# Designing a minibinder for the DAGKc domain of sphingosine kinase 2

A site made of β-strands and neighbouring helices poses two chemical problems: backbone groups need hydrogen-bond partners, while nonpolar side chains need cover that fits their shape. The target here, the DAGKc domain of Arabidopsis thaliana sphingosine kinase 2, presented both, with charged residues close by.

Target sequence: GRPKRLLVFVNPFGGKKSAREIFVKEVKPLFEDADVQLEIQETKYQLHAKEFVKSMDVSKYDGIVCVSGDGILVEVVNGLLERADWRNALKLPIGMVPAGTGNGMIKSLLDTVGLRCCANSATISIIRGHKRSVDVATIAQGN

Starting binder, 87 residues: DDKPVDKVIELAKEQVEKKKKGIKPKPVPAKISKDIPLVIMQFLGDKLIIIFRAKKKAKEKLIKRLKEVFGDKAKIVRGALFFYPNN

Structure prediction before any mutation:
Amino acid sequence: GRPKRLLVFVNPFGGKKSAREIFVKEVKPLFEDADVQLEIQETKYQLHAKEFVKSMDVSKYDGIVCVSGDGILVEVVNGLLERADWRNALKLPIGMVPAGTGNGMIKSLLDTVGLRCCANSATISIIRGHKRSVDVATIAQGN
Amino acid sequence: DDKPVDKVIELAKEQVEKKKKGIKPKPVPAKISKDIPLVIMQFLGDKLIIIFRAKKKAKEKLIKRLKEVFGDKAKIVRGALFFYPNN
């Protein structure tokens, strides 16, 4: 088979110690050492990740990685759900990498499964490729 | 024992109620119990997005309760796939 190709979202504005710096120095080299190809999208505005995944060609990627920010994860899931082919699109595995500050939910998840809460450990976990089924509920607020 | 499911339902109700009142909701814990090891709840616009992993029995009860409590406002999508840390 061909090398894995991952779509990576990085929020460059997360925390004062840039998530981009952590990504470039710690995360990207690990993926590259594992022969994982990356398409990197630095988020530029609110809802950027949602809009990108809503319209993208899903077949280009073997997975999506959200670096820093629980909000990016929620945007990605919602954007995939808004696609006409959402049932197929949701089969694309989604990973989370904590980087910088403000990653409380991601850090809590990693702690819950007994992993050190750092970018390196999360990245190695994604490279190992363990996947689990996760369910989604949406509750419309309505009028 | 439905305590973990009840906890998730109460958290979802609190998120919705606080959103209606314009009050910032409290953070939701990522792990509820061994039977519900993952919960992420966050609004995106006017939708509360709940991402969860639960063991089979707890999952089916949770889905049933979400539909009972929120009616037609609740949509359930099964089988999204995550890179999930092992152990």
């Amino acid at each position: 088979g061909r090398p894995k190709r991952l779509l990576v979202f990085v929020n460059p504005f997360g925390g004062k110690k840039s998530a981009r710096e952590i990504f470039v120095k710690e995360v990207k080299p690990l993926f590259e050492d594992a022969d994982v190809q990356l398409e990197i999208q630095e988020t530029k505005y609110q809802l950027h990740a949602k809009e990108f995944v809503k319209s993208m060609d899903v077949s280009k990627y073997d997975g999506i990685v959200c670096v820093s920010g629980d909000g990016i994860l929620v945007e990605v899931v919602n954007g995939l759900l808004e696609r006409a082919d959402w049932r197929n699109a949701l089969k694309l595995p989604i990973g989370m990498v904590p980087a910088g500050t403000g990653n409380g939910m991601i850090k809590s998840l990693l702690d819950t499964v007994g992993l050190r809460c750092c970018a390196n450990s999360a990245t190695i976990s994604i490279i190992r490729g363990h996947k689990r089924s996760v369910d989604v509920a949406t509750i419309a607020q309505g009028n | 024992d439905d305590k973990p499911v009840d906890k998730v339902i109460e958290l979802a109700k609190e998120q919705v109620e606080k959103k209606k009142k314009g009050i910032k909701p409290k953070p939701v814990p990522a792990k509820i119990s061994k039977d519900i090891p993952l919960v992420i709840m966050q609004f995106l616009g006017d939708k509360l997005i709940i991402i969860f992993r639960a063991k089979k029995k707890a999952k089916e009860k949770l889905i049933k309760r979400l539909k009972e409590v929120f009616g037609d406002k609740a949509k359930i999508v099964r089988g999204a796939l995550f890179f999930y840390p092992n152990n």

All structures and outcomes came from comparing computationally predicted interfaces, and none was measured. Each trial edited the template, meaning the best binder up to that point.

## 1. D46N/A74V/A80L

Binder D46 and A80 made backbone hydrogen bonds to target Q141 and V134, respectively, while A74 grazed target T138 and I139. The variant was predicted to bind about as tightly as the template, which was kept.

N46 added a hydrogen bond to target Q141, and L80 rested against target I94, V134 and V136. Losses elsewhere may have offset the extra packing.

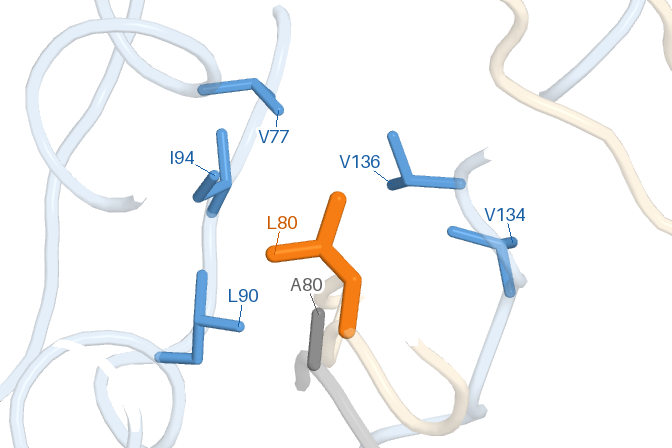
A80L near target I94, V134 and V136, with the old side chain gray, the new one orange and target residues blue. Only one of the repeated predictions is pictured each time, with dashes for its possible hydrogen bonds; the text goes by what most predictions agree on, which may be fewer bonds.

## 2. L81I/F82L

On the binder's fourth strand, L81 touched target K91, P93 and K131, and F82 sat among target L73, I94, M96 and V134. Predicted affinity was roughly maintained, and the template stood.

I81 lost a backbone bond to target L90, and L82 no longer reached target L73 or M96. The remaining nonpolar packing apparently sufficed.

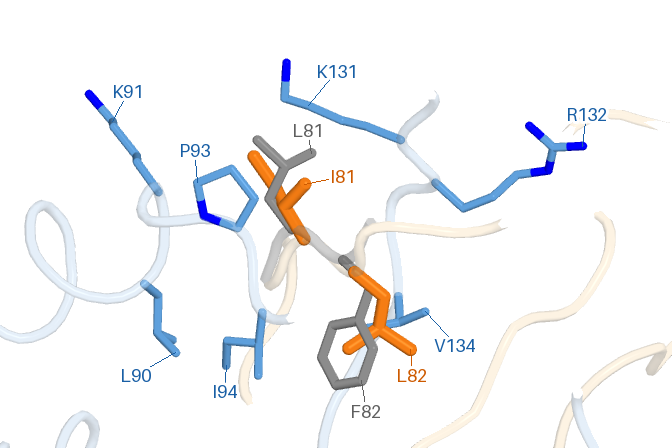
L81I/F82L with target K91, P93, I94 and V134.

## 3. G79A/A80Q

Binder G79 and A80 hydrogen-bonded through their backbones to target D135 and V134, respectively. Judged against the template, the pair conferred improved predicted binding and was carried forward.

A79 took over the bond to target V134. Q80 paired with the backbone of target I94, lay against K91 and P93, and hydrogen-bonded to S133. The strand had slipped by one residue: binder L81 now occupied the nonpolar pocket formerly held by F82, and binder Y84 reached target M96, A122 and S125. This new register may explain the gain, though neither edit was tested alone.

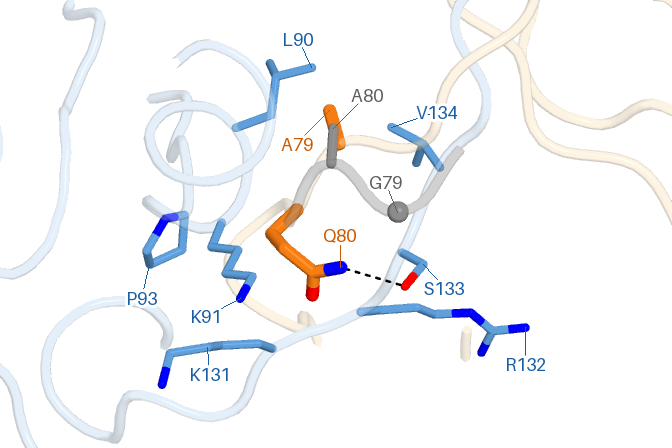
G79A/A80Q with target K91, P93, S133 and V134.

## 4. I40H/Y84F

Binder I40, on the second strand, touched target M105. Loop residue Y84 hydrogen-bonded to the backbone of target M96 and contacted L110, A122 and S125. With the template as baseline, the edits lowered predicted affinity and were dropped.

H40 added contact with target D70, while F84 moved toward target L115, I124, R128 and H130. Phenylalanine lacks tyrosine's hydroxyl, so losing the M96 bond was a plausible cause, although the more polar histidine could have contributed.

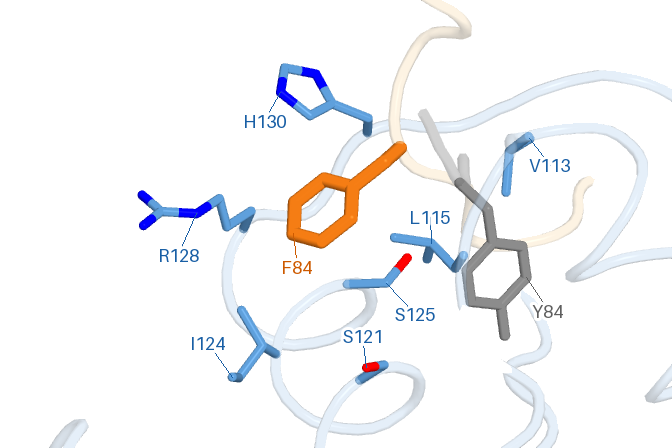
Y84F with target L115, I124, S125, R128 and H130.

## 5. K47V/F83Y

Binder K47, on the third strand, only brushed the target. Loop residue F83 lay along target H130, K131 and R132. The modelled complex was about as tight as the template's, and neither edit was kept.

V47 met target T138. Y83 turned toward target L110, A122 and S125 but preserved the backbone bond to H130, which perhaps mattered more than the ring's position.

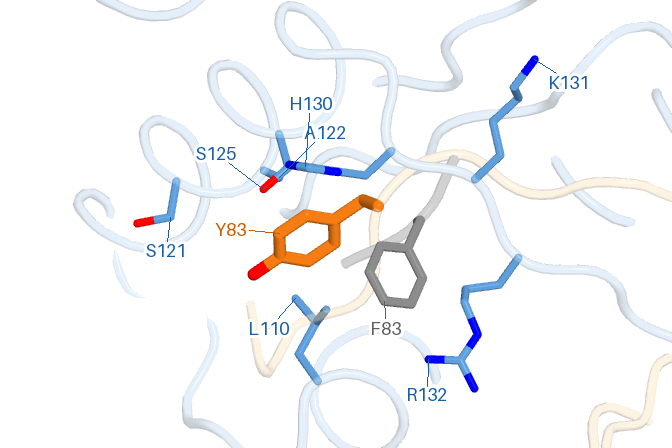
F83Y with target L110, A122, S125 and H130.

## 6. V28Y/Y84L

Binder V28, on the first strand, scarcely reached target M105, while Y84 held its bond to target M96. Predicted affinity decreased relative to the template, so the pair was discarded.

Y28 found no stable partner, and L84 shifted to target V113 and R132. Like phenylalanine, leucine cannot offer a side-chain hydrogen bond, which again suggested a role for the hydroxyl of Y84. A cost from the bulky Y28 could not be excluded.

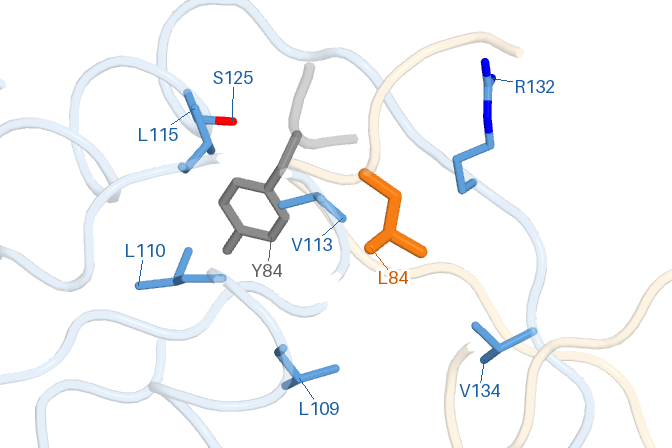
Y84L with target L110, V113, S125 and R132.

## 7. K73N/N87L

Binder loop residue K73 paired with the backbone of target A140, and the terminal N87 skimmed target V113. Against the template, the edits conferred diminished predicted binding and were left behind.

N73 kept the backbone bond and added a hydrogen bond to target N143, while L87 reached target L109. Binder L38 lost its own contact with L109, but the contacts did not clearly explain the decline.

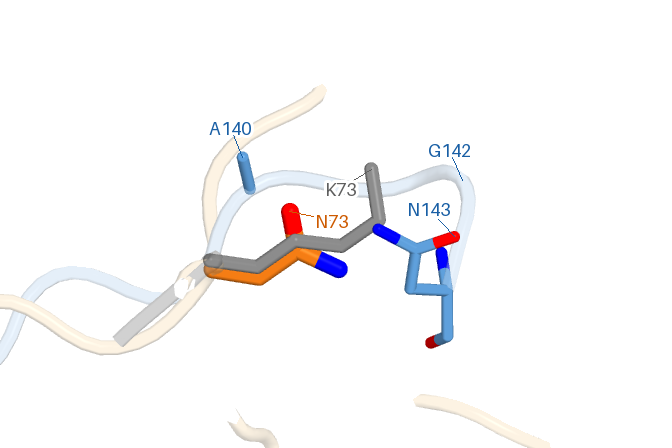
K73N with target A140, G142 and N143.

## 8. L44Q/A74L/L81F

Binder L44, on the second strand, touched target L47, K50, E75 and N78. A74 made only glancing contact, and L81 sat against target I94, M96 and V134. Together the edits slightly raised predicted affinity, and this variant became the template.

Q44 hydrogen-bonded to target N78, L74 remained peripheral, and F81 reached target L73 while losing M96. An amide plausibly suited the largely polar patch, and a ring the nonpolar pocket, but their contributions were not separated.

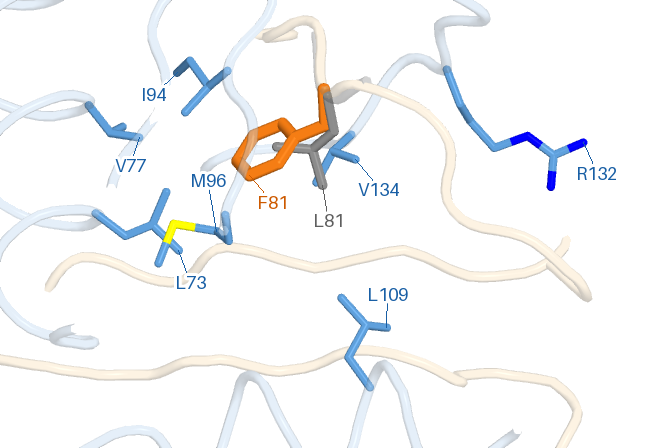
L81F with target L73, I94, M96 and V134.

## 9. R53F/F83E

Binder R53 touched target V134 and lay near the like-charged R132. Binder F83 ran along target H130, K131 and R132. The variant was expected to bind about as tightly as the template, which stayed in place.

F53 retained contact with target V134, and E83 with target H130 and K131. Any relief of repulsion may have been cancelled as binder K47 lost its hydrogen bond to target N78 and its salt bridge to E82.

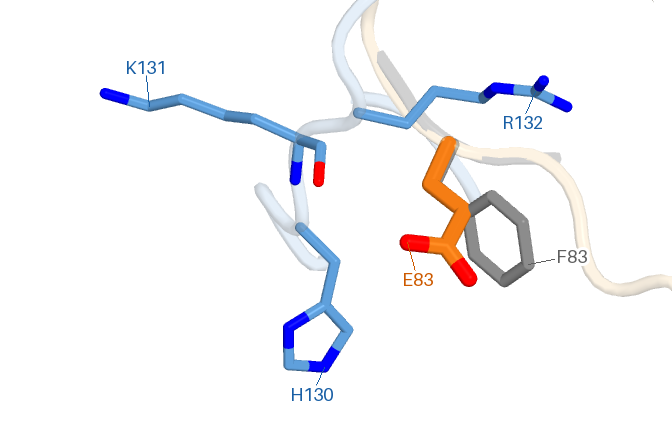
F83E with target H130, K131 and R132.

## 10. P29S/F83E

Binder P29, on the first strand, had no lasting target contact, and F83 still lay along target H130 to R132. Computed affinity increased slightly over the template, and both edits were adopted.

S29 touched target M105, and this time E83 formed a salt bridge with target R132. Charge pairing may have helped, as may replacing proline, which generally fits strands poorly. Since F83E had brought no gain alongside R53F, it could not take the credit alone.

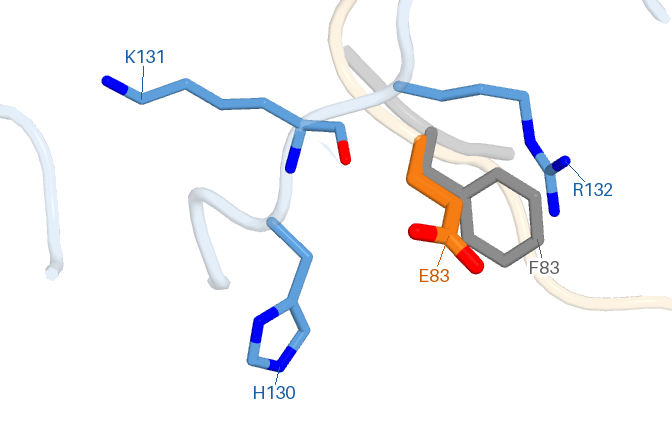
F83E beside target H130, K131 and R132.

## 11. Q44E/Q80F

Binder Q44 hydrogen-bonded to target N78, while Q80 bonded to target S133 and touched K91 and P93. Judged against the template, the edits conferred essentially no change in predicted binding and were not retained.

E44 gained a salt bridge to target K50 but approached the negative E82. F80 gave up the S133 hydrogen bond and rested on target K91, K131 and S133. Gains and losses probably balanced.

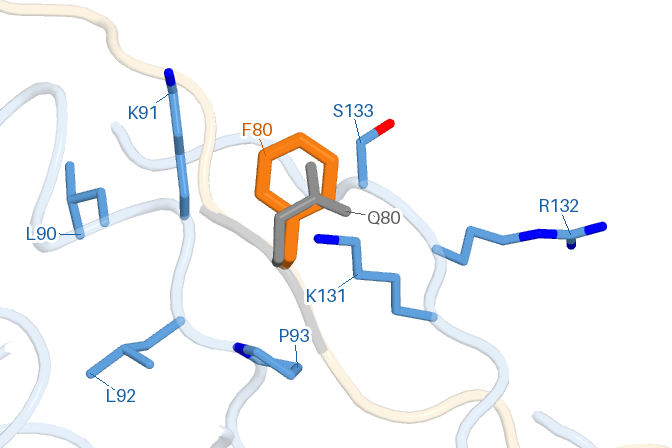
Q80F with target K91, P93, K131 and S133.

## 12. P37H/I51N

The backbone of binder loop residue P37 bonded to target T112, and I51, on the third strand, leaned on target helix residues L73 and V77. The pair sharply lowered predicted affinity from the template's level and was rejected.

H37 still touched target T112 but lost the hydrogen bond. N51 left both helix residues for target V136. Putting a polar amide among nonpolar side chains was a likely cost, though the loop edit may have shared the blame.

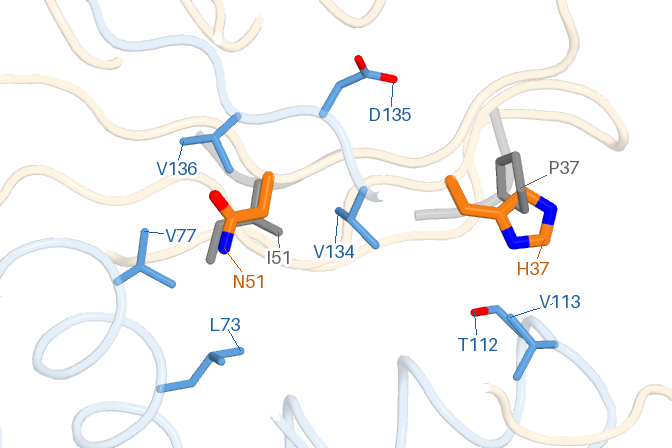
P37H/I51N with target L73, V77, T112 and V136.

## 13. I50N/F81W

Binder I50 lay against target A137 and paired with its backbone, while F81 sat among target L73, I94 and V134. The variant was predicted to bind far less tightly than the template and was set aside.

The binder shifted on the target, and N50 lost all steady contact, including its backbone bond. W81 additionally reached target M96 and V113. Asparagine may have weakened the strand pairing, or the larger ring may have pushed the binder out of position.

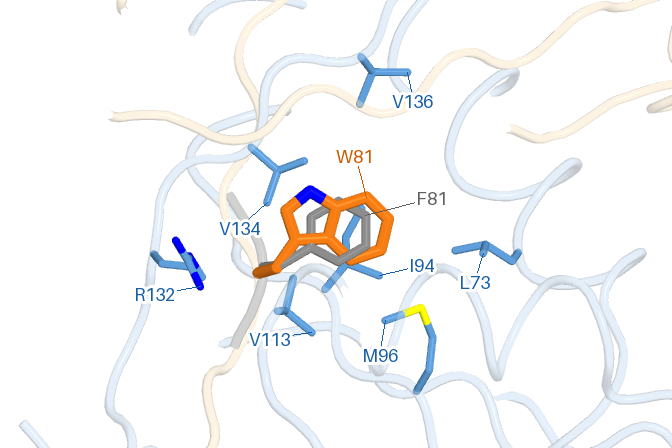
F81W with target L73, I94, M96, V113 and V134.

## 14. Q80W/F82P

Binder Q80 bonded to target L90, I94 and S133. F82 also paired with target I94 and covered a broad patch including L6, P93, G95 and I126. Predicted affinity was approximately maintained, and the template was unchanged.

W80 spread over target K91 and K131 to S133. P82, lacking a backbone NH, lost the bond to target I94 and touched only I94, G95 and I126. Tryptophan's surface or new hydrogen bonds elsewhere may have compensated.

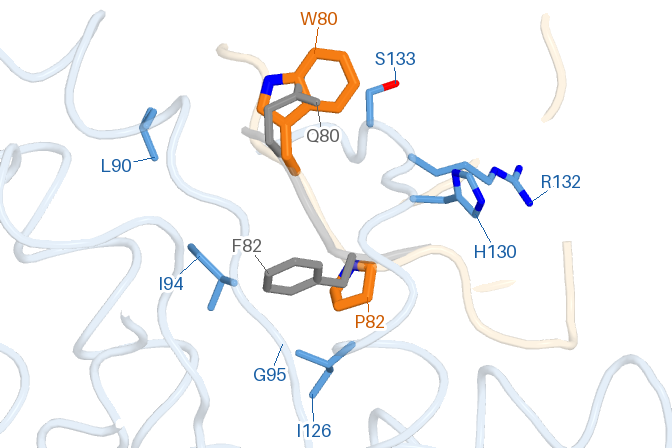
Q80W/F82P with target I94, G95, I126, R132 and S133.

## 15. S29I/N87D

Binder S29 touched target M105, while N87 had no consistent partner. Compared with the template, the edits left predicted binding about the same and were not carried forward.

I29 extended to target S108. D87 formed a salt bridge with target R132 as binder E83 lost its own, so one acid seemingly just replaced the other.

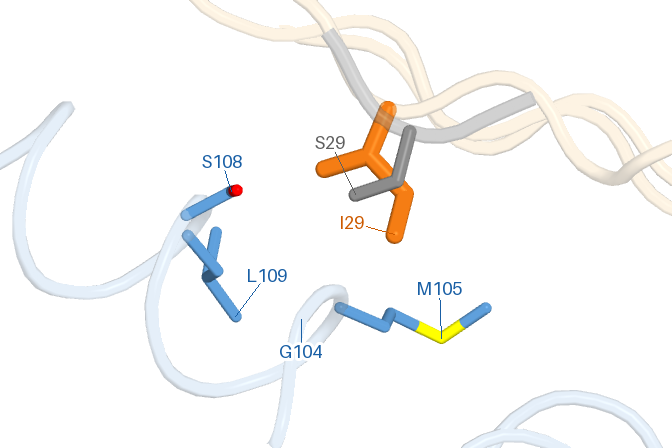
S29I with target G104, M105, S108 and L109.

## The final design

The best design came from trial 10 and carried P29S/L44Q/A74L/G79A/A80Q/L81F/F83E. Its interface was modelled with confidence, and its predicted binding was far better than the starting binder's.

Final sequence: DDKPVDKVIELAKEQVEKKKKGIKPKPVSAKISKDIPLVIMQFQGDKLIIIFRAKKKAKEKLIKRLKEVFGDKLKIVRAQFFEYPNN

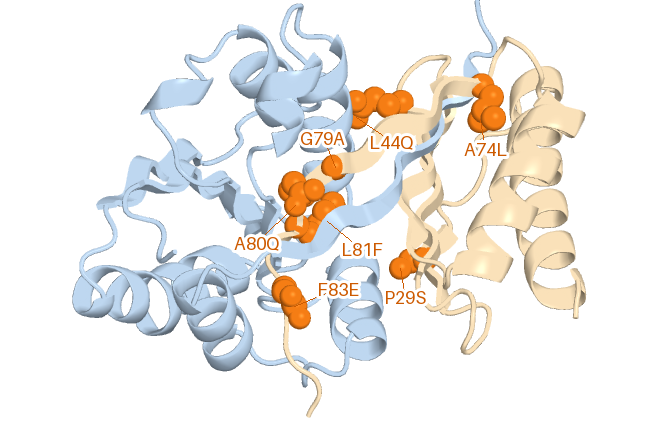
The whole final complex, with the target pale blue, the binder pale orange and side chains that differ from the start as orange spheres.

## What this target wants from a binder

The predictions favored backbone pairing supported by nonpolar packing. The binder's third and fourth strands and adjoining loops bonded along target H130 to Q141, in the register that appeared with binder A79 and Q80. The preferred design had branched hydrophobic side chains at binder positions 48 to 51 and 77, and phenylalanine at 81 facing target L73, I94 and V134, a pocket that also accepted leucine.

Around this core, the models favored binder Y84, bonded to the backbone of target M96. Smaller gains accompanied an amide at binder 44 near target N78 and an acid at binder 83 near target R132. Binder positions 29, 80, 82 and 83 tolerated varied side chains.

The predictions argued most strongly against variants with asparagine at binder 50 or 51, which also carried F81W and P37H, respectively. They also disfavored both variants lacking Y84, as well as K73N/N87L. Because edits always came in groups, each preference at a single position remained an inference.